# Replacements in a minibinder modelled against the chaperone IbpA

The starting design is a 91-residue minibinder that lays two helices against a largely helical face of IbpA, an HSP20-family molecular chaperone from Thermoactinomycetaceae.

Target sequence: MLRPWLAKGPEDWVGEIFLQMQRLSQELEQNRIHGDFYQKDGMLIVMIEIPGLRERHEIDVRVEGQILIVRGTTGSTDSVEESAFVYEMLLPGKVEVSRMETHADPTDRMLTIRLPLM

Starting design: VRVRRARDRREDRARSAAAREMRRLKEELRALAEYILRLIRAALAEIRRAPGEEREEKRREAKRIVDRKMERFRRLYRELWNLIDSLERAQ

The two are predicted to dock like this:
């Protein structure tokens, strides 16, 4: 008999409700960063739209305690004004951080993060 | 017939306590999420009602409060995962 507390990971609702809270809280921000994720073939795919992202910007992606943390700077095309941002997401399961792949597409202002699930 | 040792019963009680703690953390996470959602909706309504001169300050204040609650939510989430990890290692 399987015991419920031995199941891996919290239920999916925790990650989903945190995303709902983040989406609603973005109405308190001037910079709206939108993130979503899905799972396919044992991979966690995270897609983050970052307004004002340009090729010159550097983005730091790390995982701390089952939380994906994305930090960086962003700005507008016609302004020298830049601002720091932090985007955080609860991971729905354990990931193999050493095999993380990232891809930034400044044209679509999209950051894609791929993490193998363990 | 095998005689169960005190250590075996101690391990059974620890697993039961861990299961109760996991349920408690999940319930607390759900309650906190519901509270945070109500908090944000109330803050947005207050901001919309405020005179324009006051809206930016009200938004910043609401943001500070919401950020603290979201940080508490993240801390509880980390605690839940720490408990899950410790149970997996005890197997």
């Amino acid at each position: 008999m399987l015991r419920p507390w031995l199941a891996k990971g919290p239920e999916d609702w925790v990650g989903e409700i945190f995303l709902q809270m983040q989406r609603l809280s973005q109405e308190l921000e001037q910079n709206r960063i939108h993130g979503d994720f899905y799972q396919k073939d044992g991979m966690l795919i995270v897609m983050i739209e970052i307004p004002g992202l340009r090729e010159r910007h550097e983005i730091d992606v790390r995982v701390e305690g089952q939380i994906l943390i994305v930090r960086g700077t962003t700005g507008s095309t016609d302004s020298v004004e830049e601002s720091a941002f932090v985007y955080e997401m609860l991971l729905p399961g354990k990931v193999e951080v050493s095999r993380m792949e990232t891809h930034a597409d400044p044209t679509d202002r999209m950051l894609t993060i791929r993490l193998p699930l363990m | 017939v095998r005689v169960r040792r005190a250590r075996d019963r101690r391990e059974d009680r620890a697993r039961s306590a861990a299961a109760r703690e996991m349920r408690r953390l999940k319930e607390e996470l759900r309650a906190l999420a519901e509270y945070i959602l109500r908090l944000i909706r109330a803050a947005l309504a207050e901001i919309r009602r405020a005179p324009g001169e006051e809206r930016e300050e009200k938004r910043r204040e609401a943001k500070r409060i919401v950020d603290r609650k979201m940080e508490r939510f993240r801390r509880l989430y980390r605690e839940l995962w720490n408990l899950i990890d410790s149970l997996e290692r005890a197997q």

The binder's first helix runs along the target's Trp13, Met21 and Leu24. Its second passes over the target's Leu28, Phe18 and Val14 to the loops carrying Pro10 and Lys94. The structures are models, so every effect on binding is a prediction rather than a measurement. Each mutant is made from, and compared with, the best design so far.

## Leu29Asp and Arg78Tyr

What happens with an acid in the first helix and a ring in the second? The predicted effect is strongly negative. Before the change, binder Leu29 grazes the target's Trp13 and binder Arg78 rests on its Ile67. The mutant has no reliable pose, so neither replacement can be singled out, and the starting design stays.

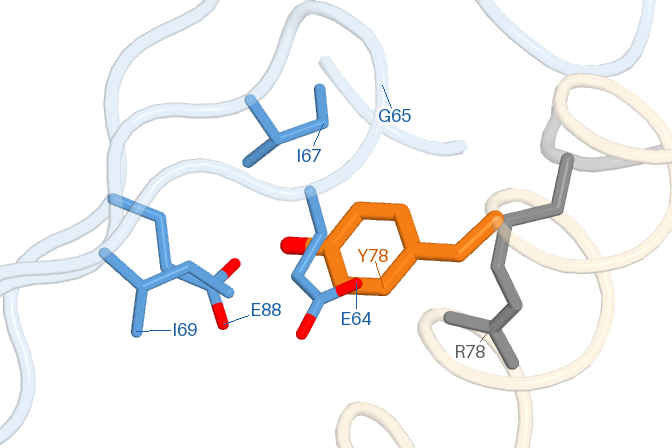
Arg78Tyr near the target's Gly65, Ile67 and Glu88, with the old side chain gray, the new one orange and target residues blue. Each close-up shows one of several predicted models, with close polar atoms joined by dashes; the description keeps to bonds found in a majority of the models.

## Ile36Phe and Glu88Gln

How does the binder take a larger side chain at 36 and a neutral one at 88? The pair is predicted to impair binding. Phe36, in the first helix, meets the target's Met21 as isoleucine does, but nearby binder Ala33 loses that methionine. Late in the second helix, Gln88 trades a salt bridge to the target's Lys94 for a hydrogen bond. Either change could contribute, and neither is kept.

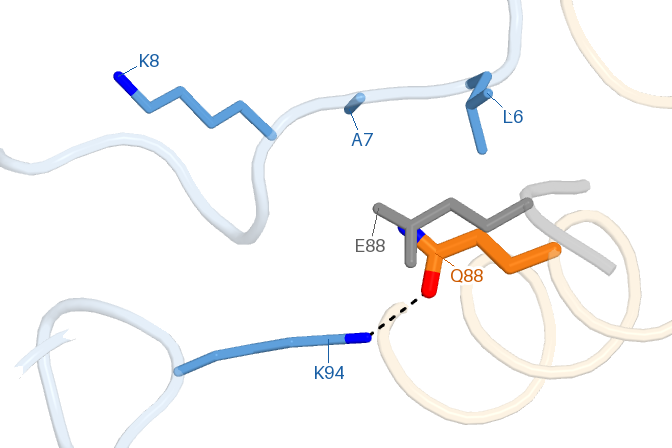
Glu88Gln beside the target's Leu6 and Lys94.

## Arg30Trp, Arg74Leu and Ile84Lys

What if two arginines turn hydrophobic and an isoleucine turns charged? Predicted binding is about unchanged. Binder Trp30 keeps arginine's contact with the target's Trp13. Leu74 stays on the target's Phe18 and Ile67 but cannot form the salt bridge to its Glu88, while Lys84 leaves the target's Gly9 and Pro10. A new salt bridge from binder Lys26 to target Glu11 may offset the losses. The starting design remains.

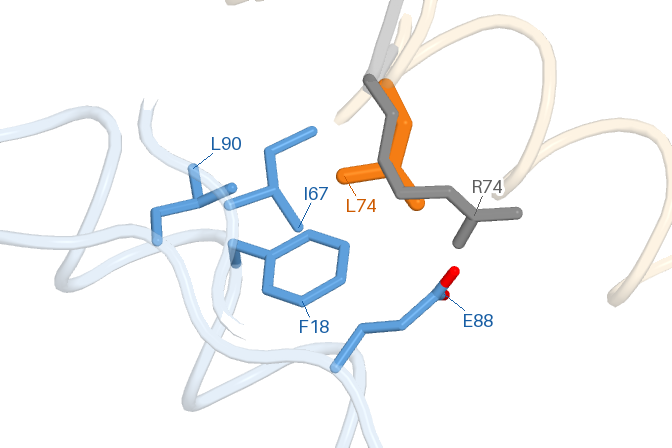
Arg74Leu among the target's Phe18, Ile67 and Glu88.

## Lys26His and Glu88Asn

What comes of exchanging a charged residue in each helix for a shorter polar one? This mutant is more likely to bind, by the model. Where binder Lys26 only brushes the target's Glu11 and Trp13, histidine sits against both and hydrogen-bonds to the Glu11 backbone. Binder Leu29 also gains the target's Val14, while Asn88 gives up the salt bridge to its Lys94. The closer fit at 26 is a plausible cause, though it is not tested alone. Both replacements carry forward.

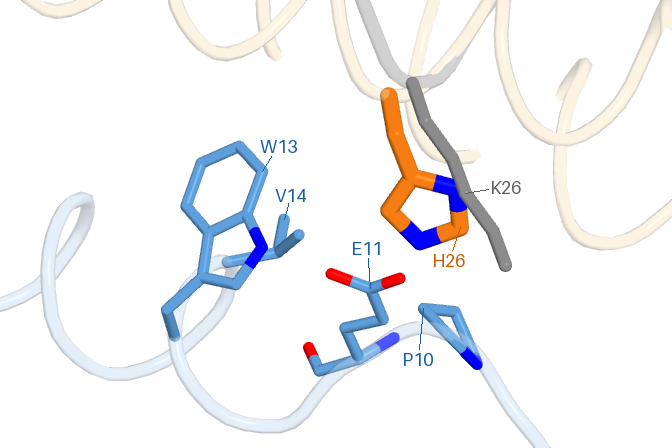
Lys26His next to the target's Glu11 and Trp13.

## Arg30Phe and Phe73Glu

How does the binder fare with a ring added to the first helix and one removed from the second? The predicted effect is negative. Binder Phe30 adds the target's Ile17 to the existing Trp13 contact. However, binder Phe73 lies among the target's Val14, Ile17, Phe18, Met21 and Leu90, and glutamate retains only Met21. Uncovering this oily patch is probably costly, and binder His26 also loses the target's Glu11. The mutant is set aside.

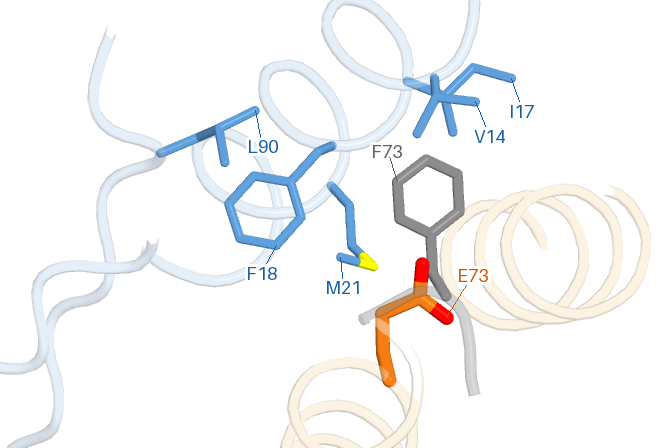
Phe73Glu facing the target's Val14, Phe18, Met21 and Leu90.

## Arg74Lys

Does it matter which positive residue occupies this second-helix position? Lysine is predicted to improve binding, and it is kept. Like arginine, it lies along the target's Phe18 and Ile67 and forms a salt bridge with its Glu88. Binder Tyr77 newly reaches the target's Ile67, perhaps because lysine's smaller tip leaves room, but such similar contacts explain little.

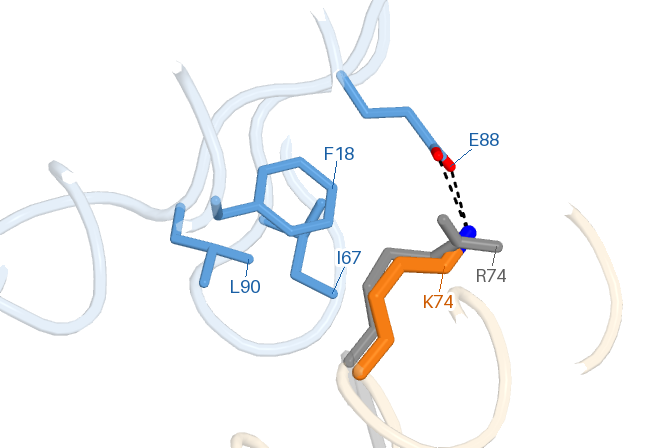
Arg74Lys with the target's Phe18, Ile67 and Glu88.

## Arg59Ala, Phe73Leu and Asp85Glu

What follows from these changes along the second helix? The mutant is far less likely to bind, by the model, and is dropped. Originally, binder Arg59 leans on the target's Leu28, Phe73 fills the hydrophobic patch, and Asp85 pairs with the target's Lys94. No dependable pose emerges afterward. Lost nonpolar bulk may matter, but this mutant cannot apportion the blame.

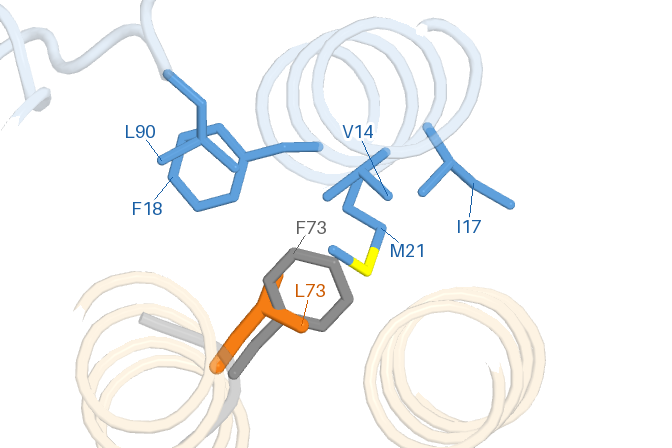
Phe73Leu laid onto the earlier design's pose, near the target's Val14, Phe18 and Met21.

## Ala33Gly, Ile36Phe and Asn88Gly

What do two glycines and a phenylalanine do together? They are predicted to impair binding. Binder Ala33 contacts the target's Ile17 and Met21, whereas glycine merely skims Ile17. Phe36 stays on that methionine, and Gly88 loses asparagine's modelled hydrogen bond to the target's Leu6 backbone. Binder His26 also lets go of the target's Glu11. Ile36Phe has now appeared in two setbacks, though never alone. Nothing is kept.

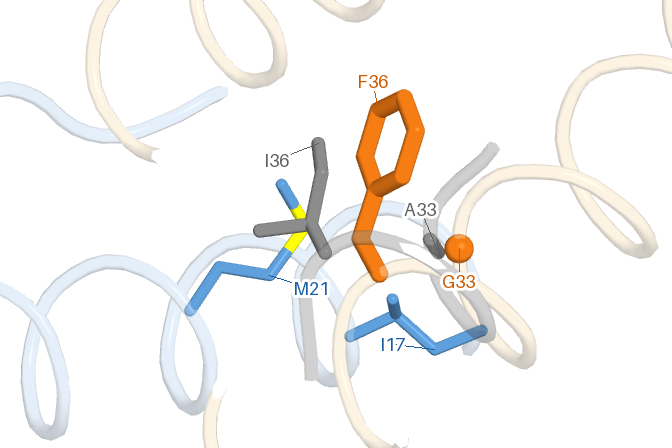
Ala33Gly and Ile36Phe beside the target's Ile17 and Met21.

## Ala19Phe and Arg41Lys

How do these first-helix replacements compare with the best design so far? Their predicted effect is negative. Binder Ala19 hardly reaches the target's Leu2, while phenylalanine settles on its Trp5. Lys41 retains arginine's contact with the target's Leu24, and the target's Ile67 passes from binder Tyr77 to binder Arg78. These contacts offer no clear reason for the decline, and the pair is discarded.

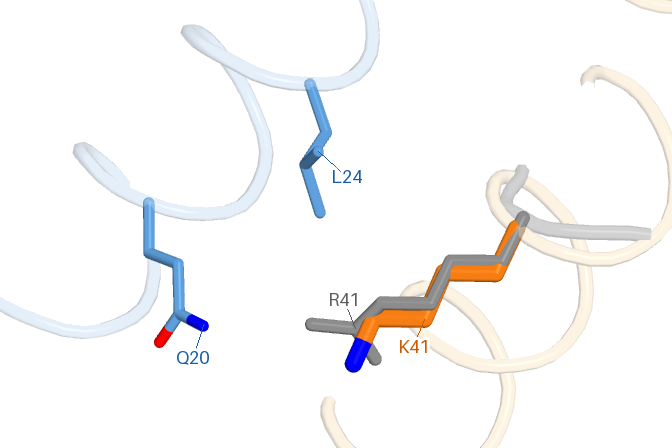
Arg41Lys near the target's Gln20 and Leu24.

## Leu44Val and Met70Tyr

What results from shrinking one side chain and enlarging another? The pair is predicted to impair binding severely. Binder Leu44, in the first helix, covers the target's Glu27 and Leu28, while Met70, in the second, nestles against its Phe18, Met21 and Gln22. The mutant cannot be placed with confidence. Valine may fall short, or tyrosine may fit less well than flexible methionine. Neither is retained.

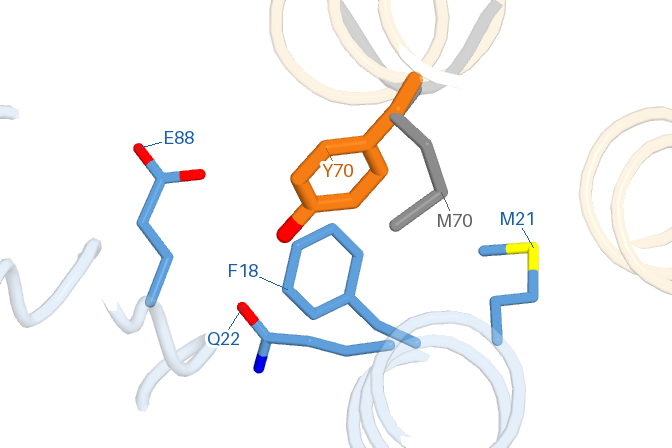
Met70Tyr laid onto the earlier design's pose, near the target's Phe18, Met21 and Gln22.

## Arg2Lys, Ala19Phe and Ile40Gln

What happens when Ala19Phe has different partners in the first helix? This combination is predicted to improve binding. Binder position 2 makes no lasting target contact with either side chain, and Phe19 again meets the target's Trp5. Binder Ile40 simply rests on the target's Leu24 and Ser25. Glutamine lies against Met21 and Leu24 while hydrogen-bonding to Ser25 and the Met21 backbone. Its amide may suit this partly polar spot, though its contribution is not isolated. All three replacements carry forward.

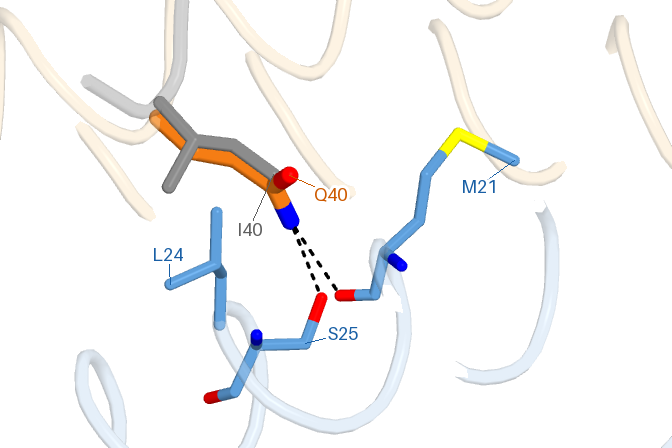
Ile40Gln beside the target's Met21, Leu24 and Ser25.

## Val1Ser and Ala33Gly

How does Ala33Gly fare alongside a change at the binder's tip? The predicted effect is positive, and both are kept. Neither valine nor serine at position 1 stays in touch with the target. Glycine at 33 only grazes the target's Ile17 and Met21, which alanine contacts firmly. The contacts do not explain the gain, but glycine here is evidently not always a liability.

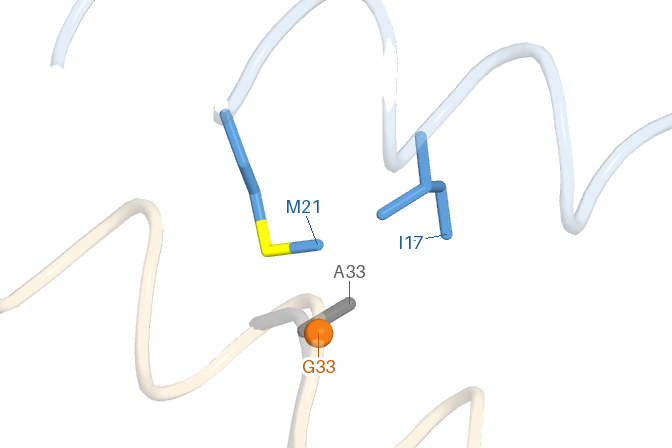
Ala33Gly facing the target's Ile17 and Met21.

## His26Leu and Ile36Thr

What if one first-helix position becomes less polar and another more so? The predicted effect is neutral. Binder Leu26 keeps the target's Trp13 but gives up histidine's contact and hydrogen bond with Glu11. Thr36 meets the target's Met21 as isoleucine does. Binder Leu29 gains Trp13, while binder Tyr77 and Leu80 lose the target's Pro10. The histidine's hydrogen bond thus seems dispensable here, but the best design so far stays.

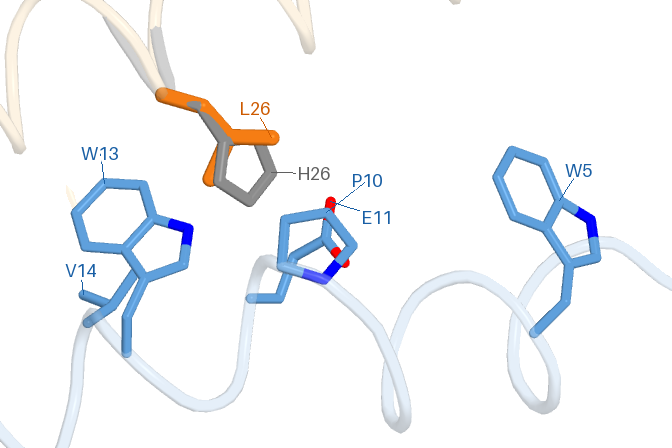
His26Leu near the target's Glu11 and Trp13.

## Phe73Leu

What does this second-helix replacement do by itself? The mutant is much less likely to bind, by the model, and is discarded. Leucine holds the target's Phe18 and Met21 but no longer reaches its Val14. Binder Lys74 also loses Phe18, and binder His26 loses its hydrogen bond. Greasiness alone seems insufficient: the patch probably needs the ring's breadth. This replacement could also account for the earlier triple mutant's decline.

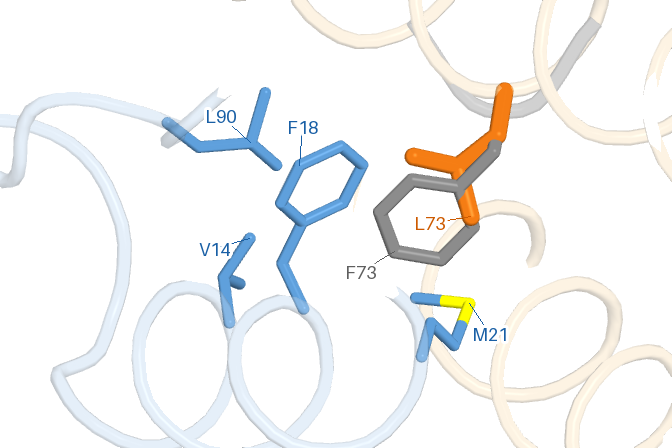
Phe73Leu among the target's Val14, Phe18 and Met21.

## Leu44Tyr and Tyr77Phe

What comes of adding a tyrosine to one helix and taking one from the other? The predicted effect is sharply negative. Binder Leu44 lies on the target's Leu24, Glu27 and Leu28. Binder Tyr77 touches the target's Pro10, Val14 and Leu90 and hydrogen-bonds to its Leu91 backbone. The mutant sits differently, with Tyr44 at the target's Arg32 and Ile33 and Phe77 over its Phe18, Met21, Gln22 and Ser25. Poor fit at 44 or the missing hydroxyl at 77 could cause the shift. Both are dropped.

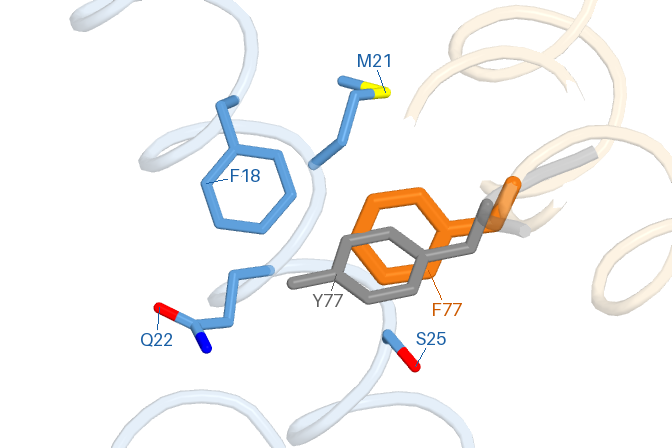
Tyr77Phe, with the old binder laid onto the new pose, near the target's Phe18, Met21, Gln22 and Ser25.

## Leu29Val and Val66Leu

Can a leucine and a valine trade places between the helices? The exchange is predicted to impair binding and is not kept. Binder Leu29 rests on the target's Val14, which the shorter valine only skims. Leu66, despite its length, makes less contact with the target's Leu28 than valine does. Shape seems to count, and a new salt bridge from binder Arg48 to target Glu27 does not compensate.

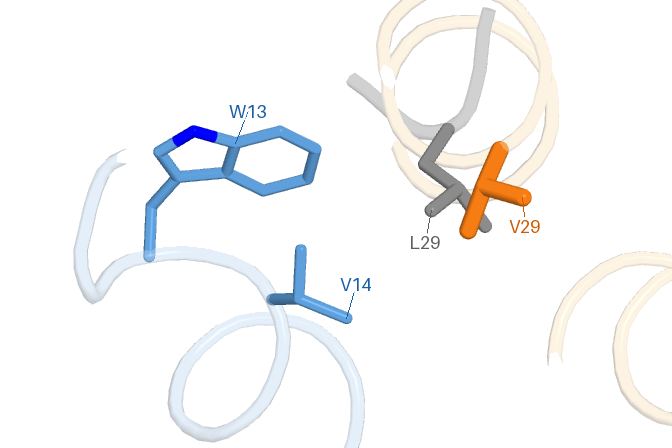
Leu29Val beside the target's Trp13 and Val14.

## Leu29Met, Met70Glu and Leu80Phe

How do two hydrophobic swaps and a new acid combine? They are predicted to impair binding greatly. Binder Met29 keeps the target's Val14. Glu70 retains the target's Met21 and hydrogen-bonds to its Ser25, but abandons Phe18. Phe80 loses leucine's contact with the target's Pro10. Stripping nonpolar cover from Phe18 and Pro10 may be responsible, and the mutant is set aside.

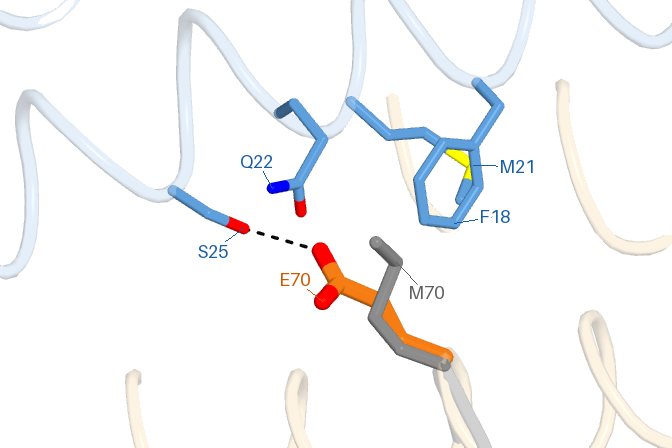
Met70Glu among the target's Phe18, Met21 and Ser25.

## Arg30Lys, Ala62Gly and Lys63Arg

What do two swaps of positive residues and a glycine bring? The mutant is less likely to bind, by the model. Binder Lys30 stays on the target's Trp13, and Gly62 loses alanine's faint contact with its Leu28. Arg63 keeps the salt bridge to the target's Glu29, adding contact with Leu28 and a hydrogen bond to its backbone. The contacts leave the decline unexplained, though glycine may loosen the second helix. None is kept.

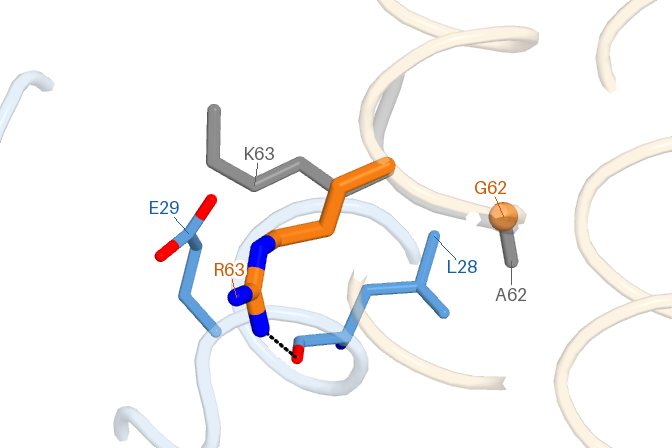
Lys63Arg and Ala62Gly beside the target's Leu28 and Glu29.

## What the predictions favor against IbpA

The best design overall carries Val1Ser, Arg2Lys, Ala19Phe, Lys26His, Ala33Gly, Ile40Gln, Arg74Lys and Glu88Asn. Its interface is modelled with confidence, and it is predicted to bind far better than the start.

Final design: SKVRRARDRREDRARSAAFREMRRLHEELRALGEYILRLQRAALAEIRRAPGEEREEKRREAKRIVDRKMERFKRLYRELWNLIDSLNRAQ

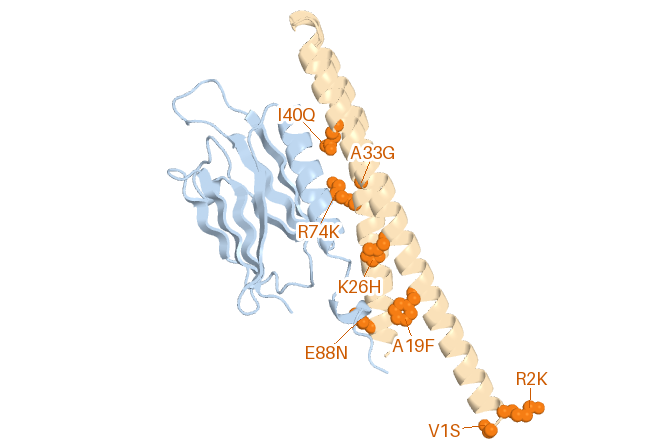
The whole final complex, with the target pale blue, the binder pale orange and side chains that differ from the start as orange spheres.

The predictions favor well-fitted nonpolar side chains along the target's Pro10, Val14, Phe18, Met21 and Leu28. The clearest requirement is binder Phe73, where leucine alone is very costly. Binder Leu44, Met70 and Tyr77 also look worth preserving, although they are only replaced in combinations, and Trp81 covers the target's loops throughout the favored designs.

Around this core, the models favor lysine over arginine at binder position 74, opposite the target's Glu88. His26 and Gln40 supply hydrogen bonds and Phe19 meets the target's Trp5, though none earns credit alone. Binder Lys63 and Asp85 pair with the target's Glu29 and Lys94. The predictions argue against acids at binder positions 70 and 73, and more tentatively against aromatic rings at 36, 44 and 70, or any departure from leucine at 29.